# Side-chain swaps in a minibinder against a Flexivirga carboxyltransferase

The target was a biotin-dependent carboxyltransferase from Flexivirga, possibly a single domain of it.

Target sequence: MTEVEILATGPQCLVEDLGRPGHAGEGVTLSGALDRRSLRQANLLVGNEIDAPGLEMLLGEVTFRADGDVLVAVTGAWCPVSIDDVAAEFGTPVPVPARSVLRVGRAEHGLRSYLAVRGGLAPAGAFAGSWSTDTSSGIGPPPVQAGIRLPVGRQTAGAPLAVAVPPATRPVGDLTLTLTPGPRAGSIDADARRRLVTNVGHIDSASDRIGIRINGFDVDPAPGTGASEALPLGAVQAPPSGELIVFLADHPTTGGYPVIGVVDLPDLDRLAQCAPGQPVRFTLRGALSRSPATPPPAPRETSRRPRPARHT

Starting binder: MKNMTKEQLLDKIDEIIEYYKDEDGNYPSDYGNYEEVKELFKKAFKKLLKKAKKYNSEEFIERVLMLFL

This is the structural model for those sequences.
């Protein structure tokens, strides 16, 4: 059984796959990679199942030694990559010979980088079919630290793809998030609705894997009912503090404030690469953006997931 | 499961790309608009076929396309 020995990490290194959907009723949080697209890219490059566990590296940075030959790919925020101090390519499959040392350097022009190993990583601590580390609930393996060994699994789906993908980057200028209004979106007043779509907000420094906090919109929605409400990934709340919260992978399963809408999943991938201070705008899909005299068009289908196909 | 003709391959590529468009005709891709993503895909796909002489299944086409979505 091949293992990788972690020699060093950056500020936060987590084993992540695509999380634990369908368990919120049991109080189990979703978790998973914040930039799901970048993890999928890394897995595809090395020929893994798209949901194979890899590493999410805040600000990049991991150093490991493999005890056998492995194939890796690094995606997400650009990082220099080297093997025994010899430069290697970002965003493409890279062979790592047995006993050599892979170094992923500090991330540039983004926030989170992803590493896939062909076969996926399979440490102890899987729960509900997922190896994802949930930093809020503590479910899953502990955060990756120097000195641990991570087993390589067998989650391959096909041949590696010997091409390069571009890195993810922080947006230049405003990041526009597409918001689908929730059932309670009509409870915010007309001026708040106008500010939501005309103002430019900014990401606050208190943002993390639980949620992105955004100031500058001054939305005061109607008070909650006093009962907890289910929170989907990408849910947006407007608590009395005046900051909006966009919930990410480690969000709680329920919350006490009304959900005003839900951000499109591809926009959450972009948010995962944004640092505090990033300007953010919203655009509305549906009823909040038009007169209710005519029903809005049918909701748009998001296109970030694979086409439905017969599984064998 | 057989290798497609060039015309069949291009038609299949366009069919798969069309499936992933949103209702406004846009692509939710960080790599650009519809034509830019299509060009990245074609470039990557051509390189893979030339280098590895790999099989041209619909599943393989989708895996390569998904790199850019």
């Amino acid at each position: 059984m091949t293992e990788v020995e972690i020699l060093a990490t950056g500020p936060q290194c987590l084993v992540e796959d695509l999380g634990r959907p369908g368990h919120a009723g049991e109080g189990v949080t979703l978790s998973g990679a914040l930039d799901r697209r970048s993890l999928r890219q890394a897995n595809l490059l090395v020929g893994n199942e798209i949901d194979a566990p890899g590493l999410e590296m805040l600000l990049g940075e991991v150093t490991f030694r493999a005890d056998g030959d492995v194939l890796v790919a690094v995606t997400g925020a650009w990082c220099p990559v080297s093997i025994d101090d010899v430069a290697a390519e970002f965003g493409t499959p890279v062979p790592v010979p047995a006993r050599s040392v892979l170094r992923v350097g500090r991330a540039e022009h983004g926030l989170r980088s992803y590493l896939a190993v062909r076969g996926g990583l399979a440490p102890a601590g899987a729960f509900a079919g997922s190896w994802s580390t949930d930093t809020s609930s503590g479910i899953g393996p502990p955060p990756v630290q120097a000195g641990i060994r991570l087993p390589v699994g067998r989650q391959t789906a096909g041949a590696p793809l010997a091409v390069a993908v571009p890195p993810a980057t922080r947006p230049v200028g405003d990041l526009t998030l597409t918001l689908t209004p929730g059932p309670r979106a009509g409870s915010i007043d007309a001026d708040a609705r106008r500010r939501l779509v005309t103002n430019v907000g900014h990401i606050d420094s208190a943002s993390d894997r639980i949620g992105i906090r955004i100031n500058g919109f001054d939305v005061d929605p109607a008070p909650g009912t006093g009962a907890s409400e289910a929170l989907p990934l990408g849910a947006v709340q407007a608590p009395p503090s005046g900051e909006l919260i966009v919930f990410l992978a480690d969000h709680p399963t329920t919350g006490g404030y009304p959900v005003i809408g839900v951000v499109d999943l591809p926009d959450l991938d972009r948010l995962a690469q944004c640092a505090p201070g990033q300007p953010v705008r919203f655009t509305l899909r549906g009823a909040l953006s038009r007169s209710p005299a005519t029903p809005p068009p049918a909701p748009r289908e998001t296109s970030r997931r694979p086409r439905p196909a017969r599984h064998t | 499961m057989k290798n497609m003709t060039k015309e069949q391959l291009l038609d299949k590529i366009d069919e798969i790309i069309e499936y992933y468009k949103d209702e406004d005709g846009n692509y939710p891709s960080d790599y650009g608009n519809y034509e830019e993503v299509k060009e990245l895909f074609k470039k990557a796909f051509k390189k893979l076929l030339k280098k590895a002489k790999k099989y041209n299944s619909e599943e393989f086409i989708e895996r390569v396309l998904m790199l850019f979505l």

All structures and binding effects here were computed rather than measured, and may be mistaken.

## Step 1: Glutamine in place of Asp30, isoleucine in place of Tyr31

In a binder loop, Asp30 formed salt bridges with target Arg37 and Arg270. Its neighbor Tyr31 lay against target Arg37 and Pro166, hydrogen-bonding to Arg37, Gln41 and the Pro166 backbone. Once glutamine and isoleucine were swapped in, the binder was predicted to grip more loosely than its parent, the starting design.

No reliable bound arrangement emerged, and the swaps were dropped. Lost polar bonds may have been responsible, though this step could not separate the two positions.

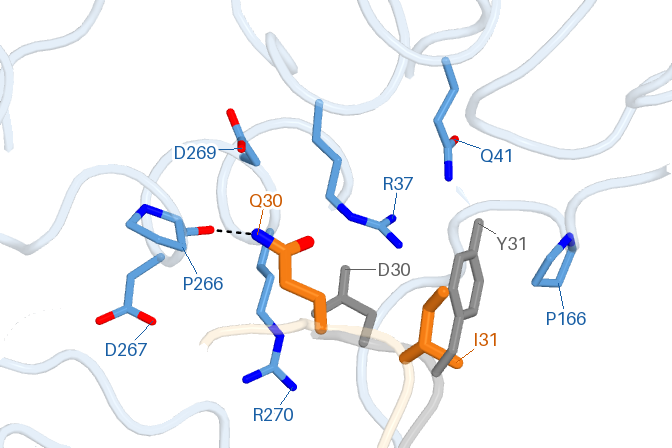
Glutamine and isoleucine (orange) in place of binder Asp30 and Tyr31 (gray), with target residues in blue, including Arg37, Gln41, Pro166 and Arg270. These views use one predicted model apiece and draw its polar contacts as dashes; the text counts only contacts that most of the models share.

## Step 2: Threonine in place of Lys51, lysine in place of Glu58

Lys51, in the binder's second helix, grazed target Ala162, while Glu58, in its third, paired with target Arg307. The swaps rendered the modeled binder about as sticky as the parent, which was retained.

Neither new residue held a lasting contact. The binder shifted, and its Tyr20 and Pro28 lost some interactions. Since even a charge reversal was tolerated, the Glu58 salt bridge seemed dispensable.

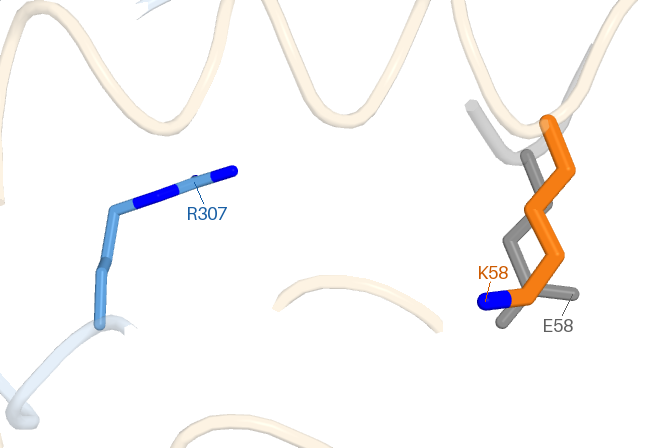
Lysine in place of binder Glu58, with target Arg307.

## Step 3: Glutamate in place of Tyr19, proline in place of Asp30

Tyr19, in the binder's first helix, rested against target Arg307, and binder Asp30 bridged target Arg37 and Arg270. The modeled complex suggested that these swaps left binding about the same, so the parent stayed.

Glu19 found no regular partner, while Pro30 leaned on target Arg37. The binder moved, and its Tyr20 and Glu58 lost their hold on Arg307. The Asp30 salt bridges were apparently not essential, at least in this pairing.

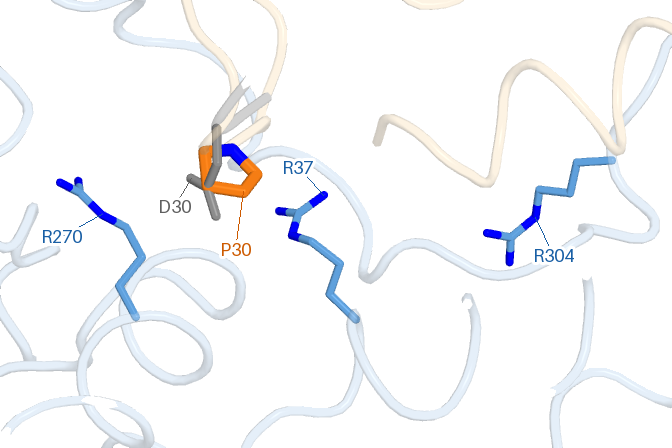
Proline in place of binder Asp30, with target Arg37, Arg270 and Arg304.

## Step 4: Alanine in place of Asp30, methionine in place of Tyr31

Together, the binder's Asp30 and Tyr31 engaged target Arg37, Gln41, Pro166 and Arg270. After the swaps to alanine and methionine, the predicted interface was plausibly less stable than the parent's.

The variant could not be placed on the target with confidence and was set aside. Methionine offers greasy bulk but no ring or hydroxyl. Given the tolerance for proline at position 30, the missing tyrosine was the likelier cause.

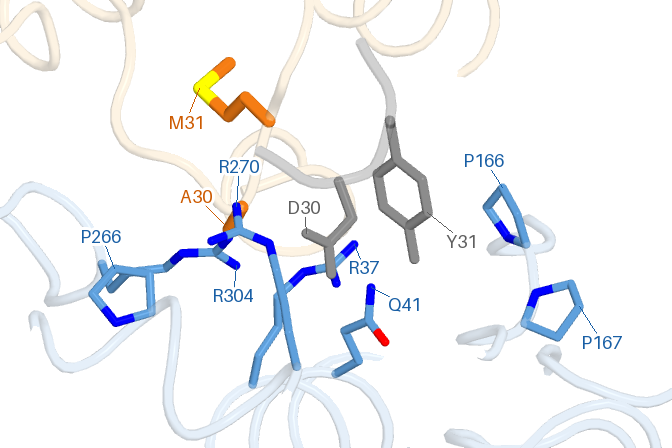
Alanine and methionine in place of binder Asp30 and Tyr31, overlaid on the parent's pose, with target residues including Arg37, Gln41, Pro166 and Arg270.

## Step 5: Isoleucine in place of Tyr31

Consider isoleucine alone in place of binder Tyr31, the partner of target Arg37, Gln41 and Pro166. This swap tended to worsen predicted binding and was not kept.

The binding geometry became uncertain even with Asp30 intact, which isolated the tyrosine's importance. A shorter, nonpolar side chain probably could not reproduce its combination of flat packing surface and hydrogen bonds.

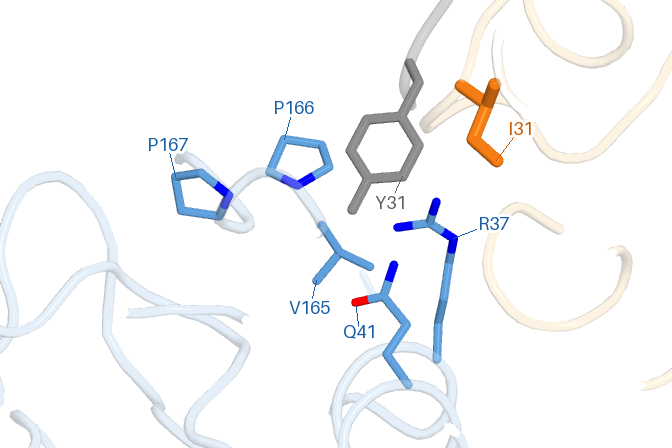
Isoleucine in place of binder Tyr31, with target Arg37, Gln41, Val165, Pro166 and Pro167.

## Step 6: Methionine in place of Tyr19

The ring of binder Tyr19 lay against target Arg307. Methionine there was expected to leave affinity roughly intact, and the parent remained.

Met19 made no persistent contact. Binder Tyr20 lost interactions with target Ser303 and Arg307, while binder Met66 reached target Ile50. As in step 3, position 19 seemed not to need a ring.

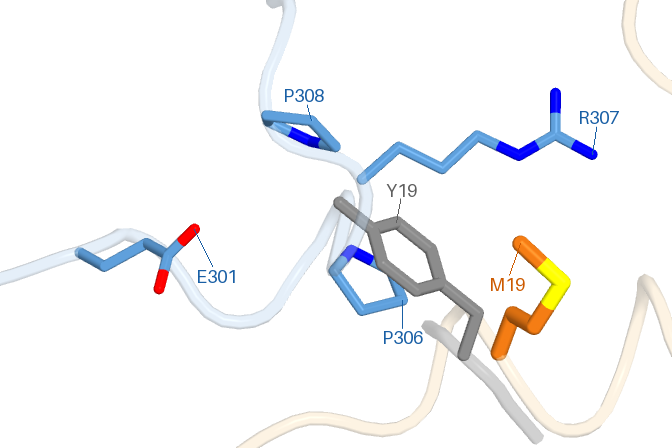
Methionine in place of binder Tyr19, with target Glu301, Pro306, Arg307 and Pro308.

## Step 7: Glutamate in place of Leu69

Leu69, at the binder's C-terminus, hydrogen-bonded through its backbone to target Arg304. Once it became glutamate, the binder was predicted to hold the target more loosely than the parent did.

The variant had no dependable pose and was discarded. Glutamate can make the same backbone bond, so that contact did not explain the result. The position may prefer a hydrophobic side chain despite the nearby arginine.

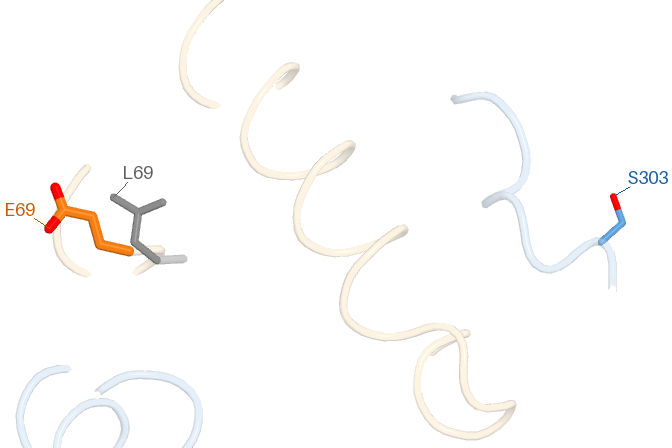
Glutamate in place of binder Leu69, with target Ser303.

## Step 8: Phenylalanine in place of Leu48, arginine in place of Glu62

Leu48, in the binder's second helix, nestled against target Leu161, Ala162 and Val163. Glu62, in its third, formed a salt bridge with target Arg307. The swaps rendered the modeled binder far less sticky than the parent.

No trustworthy complex emerged, and neither swap was kept. Phenylalanine may have crowded a snug hydrophobic contact, and arginine may have repelled Arg307. Either or both could account for the loss.

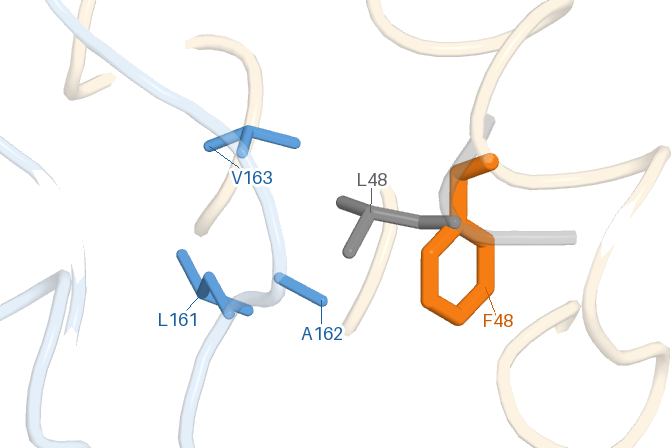
Phenylalanine in place of binder Leu48, with target Leu161, Ala162 and Val163.

## Step 9: Lysines in place of Glu23 and Val64

Glu23, in a binder loop, touched target Arg300, and Val64, in the binder's third helix, met target Leu161. Modeling suggested that the two lysines greatly loosened binding, so the parent stood.

The variant's position on the target was unresolved. Lys64 might have forced a charge into a greasy contact, while Lys23 might have repelled Arg300. Their separate effects were unknown.

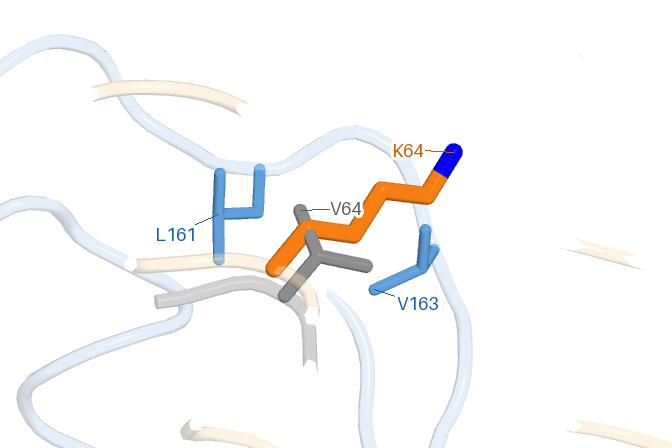
Lysine in place of binder Val64, with target Leu161 and Val163.

## Step 10: Threonine in place of Val64, isoleucine in place of Leu69

Binder Val64 pressed against target Leu161, and the backbone of binder Leu69 bonded to target Arg304. After the swaps to threonine and isoleucine, the predicted interface was plausibly more stable, and this variant became the parent.

Thr64 only brushed Leu161, and Ile69 skimmed target Arg37 and Ser303. New contacts appeared elsewhere: binder Tyr55 met target Leu161 and hydrogen-bonded to the Pro160 backbone, while binder Phe60 reached target Ala159. Both swaps roughly preserved size without adding charge, and together may have let the binder settle against this target loop.

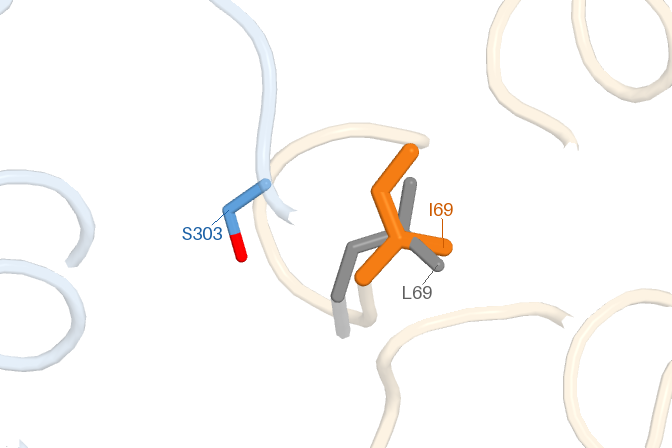
Isoleucine in place of binder Leu69, with target Ser303.

## Step 11: Aspartate in place of Glu15

Consider aspartate in place of Glu15, which lightly touched target Arg307 from the binder's first helix. It tended to worsen predicted binding relative to the new parent and was dropped.

Asp15 kept no stable contact, and binder Phe60 and Leu67 lost packing against target Ala159 and Gln41, respectively. The charge was unchanged, so aspartate's shorter reach or poorer fit in helices may have mattered.

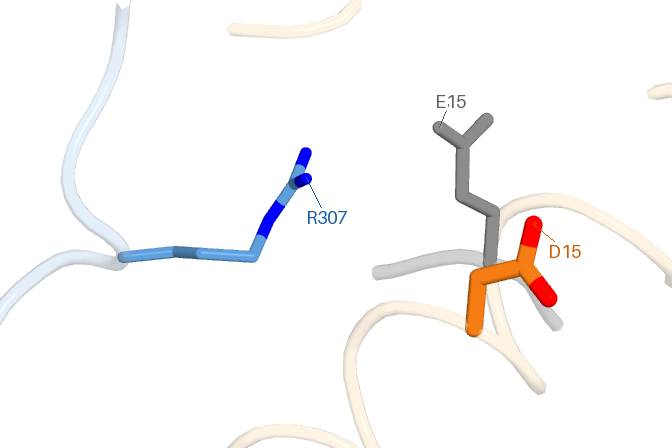
Aspartate in place of binder Glu15, with target Arg307.

## Step 12: Glycine in place of Lys47

Lys47, in the binder's second helix, lay along target Val163. Glycine there was expected to lower affinity and was not carried forward.

That contact disappeared, as did packing of binder Lys51 on target Ala162 and binder Tyr55 on target Leu161. Lysine's hydrocarbon stem can cover a hydrophobic surface. Glycine removed that cover and probably made the helix floppier too.

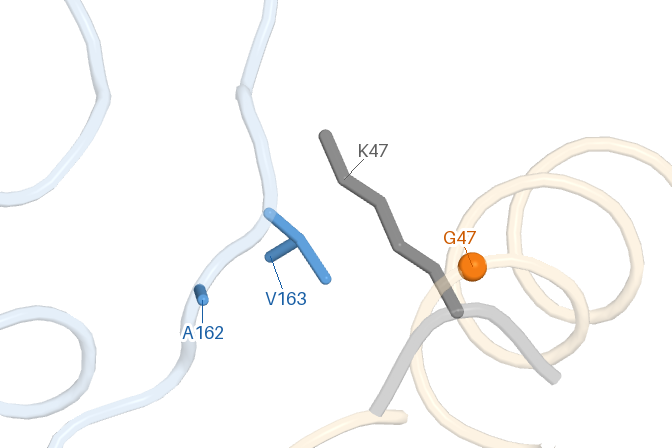
Glycine in place of binder Lys47, with target Ala162 and Val163.

## Step 13: Aspartate in place of Lys53, leucine in place of Glu59

Lys53, in a binder loop, had no consistent target partner, and Glu59, in the binder's third helix, just reached target Ala157. Once both swaps were made, the binder was predicted to grip more tightly, and it became the parent.

Asp53 likewise lacked a partner, and Leu59 still only grazed Ala157. Binder Lys54 gained packing against target Ala159, while binder Leu67 lost its packing against target Gln41. These contacts did not clearly explain the gain, although the binder's loop may have adjusted favorably.

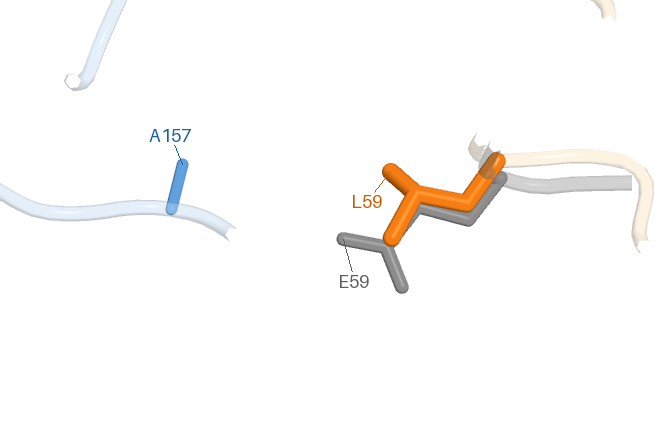
Leucine in place of binder Glu59, with target Ala157.

## Step 14: Alanine in place of Ile16

Ile16, in the binder's first helix, sat against target Arg307. Alanine there rendered the modeled binder much less sticky, and the parent was kept.

Ala16 made no lasting contact. Binder Tyr20 also lost its packing against target Arg304 and its hydrogen bonds to the Arg305 and Arg307 backbones. Isoleucine's bulk may have held Tyr20 and this target segment in register.

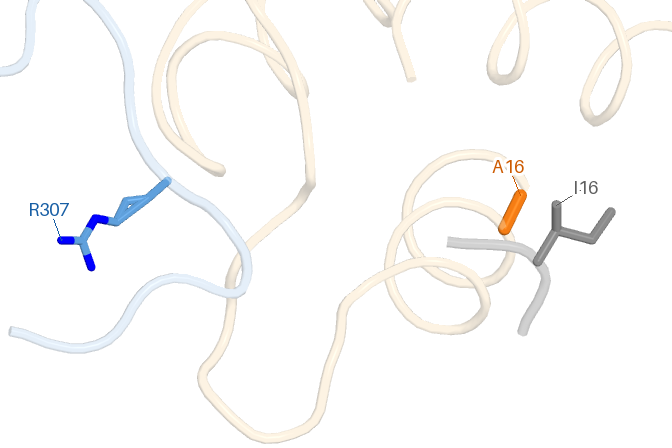
Alanine in place of binder Ile16, with target Arg307.

## Step 15: Aspartate in place of Pro28

Pro28, in a binder loop, touched target Pro266 and Thr302, and its backbone hydrogen-bonded to target Arg304. The modeled complex suggested that aspartate tightened binding versus the parent, and the swap was kept.

Asp28 stayed against Pro266 and added a salt bridge to target Arg270. That pairing apparently outweighed two losses: binder Glu23's packing against target Arg300 and binder Asp24's salt bridge to target Arg285.

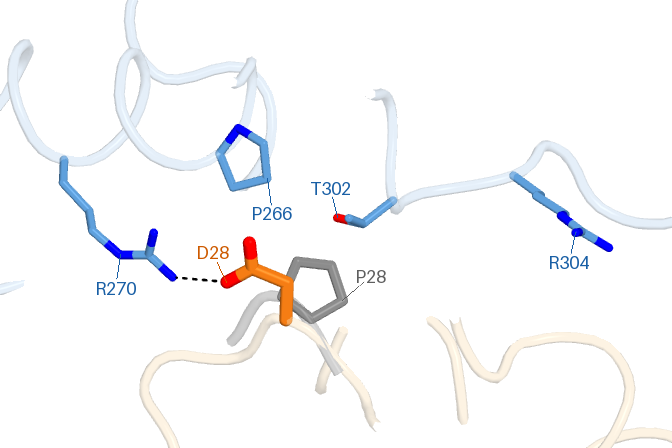
Aspartate in place of binder Pro28, with target Pro266, Arg270, Thr302 and Arg304.

## The resulting design and what the predictions favored

The best design carried Asp28, Asp53, Leu59, Thr64 and Ile69. It was predicted to bind far better than the start, with a confidently modeled interface.

Final binder: MKNMTKEQLLDKIDEIIEYYKDEDGNYDSDYGNYEEVKELFKKAFKKLLKKADKYNSELFIERTLMLFI

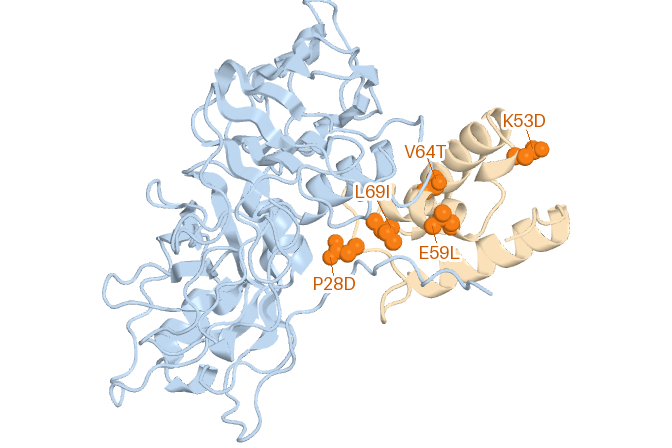
The whole final complex, with the target pale blue, the binder pale orange and side chains that differ from the start as orange spheres.

The predictions favored hydrophobic cover for the target loop from Gly158 to Val165, supplied by binder Ala44, Leu48, Tyr55, Phe60 and Leu67 and by nearby lysine stems. Leu67 also covered target Leu44 and Leu45. Single swaps supported keeping the binder's tyrosine at 31, a bulky residue at 16 beside Tyr20, glutamate at 15 and a long side chain at 47.

Around the target's arginines, the favored design used acids: binder Asp28 and Asp30 paired with Arg270, Asp30 with Arg37, and Glu23 with Arg300. Of these, only Asp28 showed a predicted benefit in isolation. Binder positions 19, 30, 51 and 58 tolerated some change.

The predictions argued against replacing the binder's Tyr31 with an aliphatic residue, shortening Glu15, Ile16 or Lys47, or putting glutamate at 69. Less certainly, because the swaps came in pairs, they disfavored extra bulk at 48 and positive charge at 23, 62 or 64.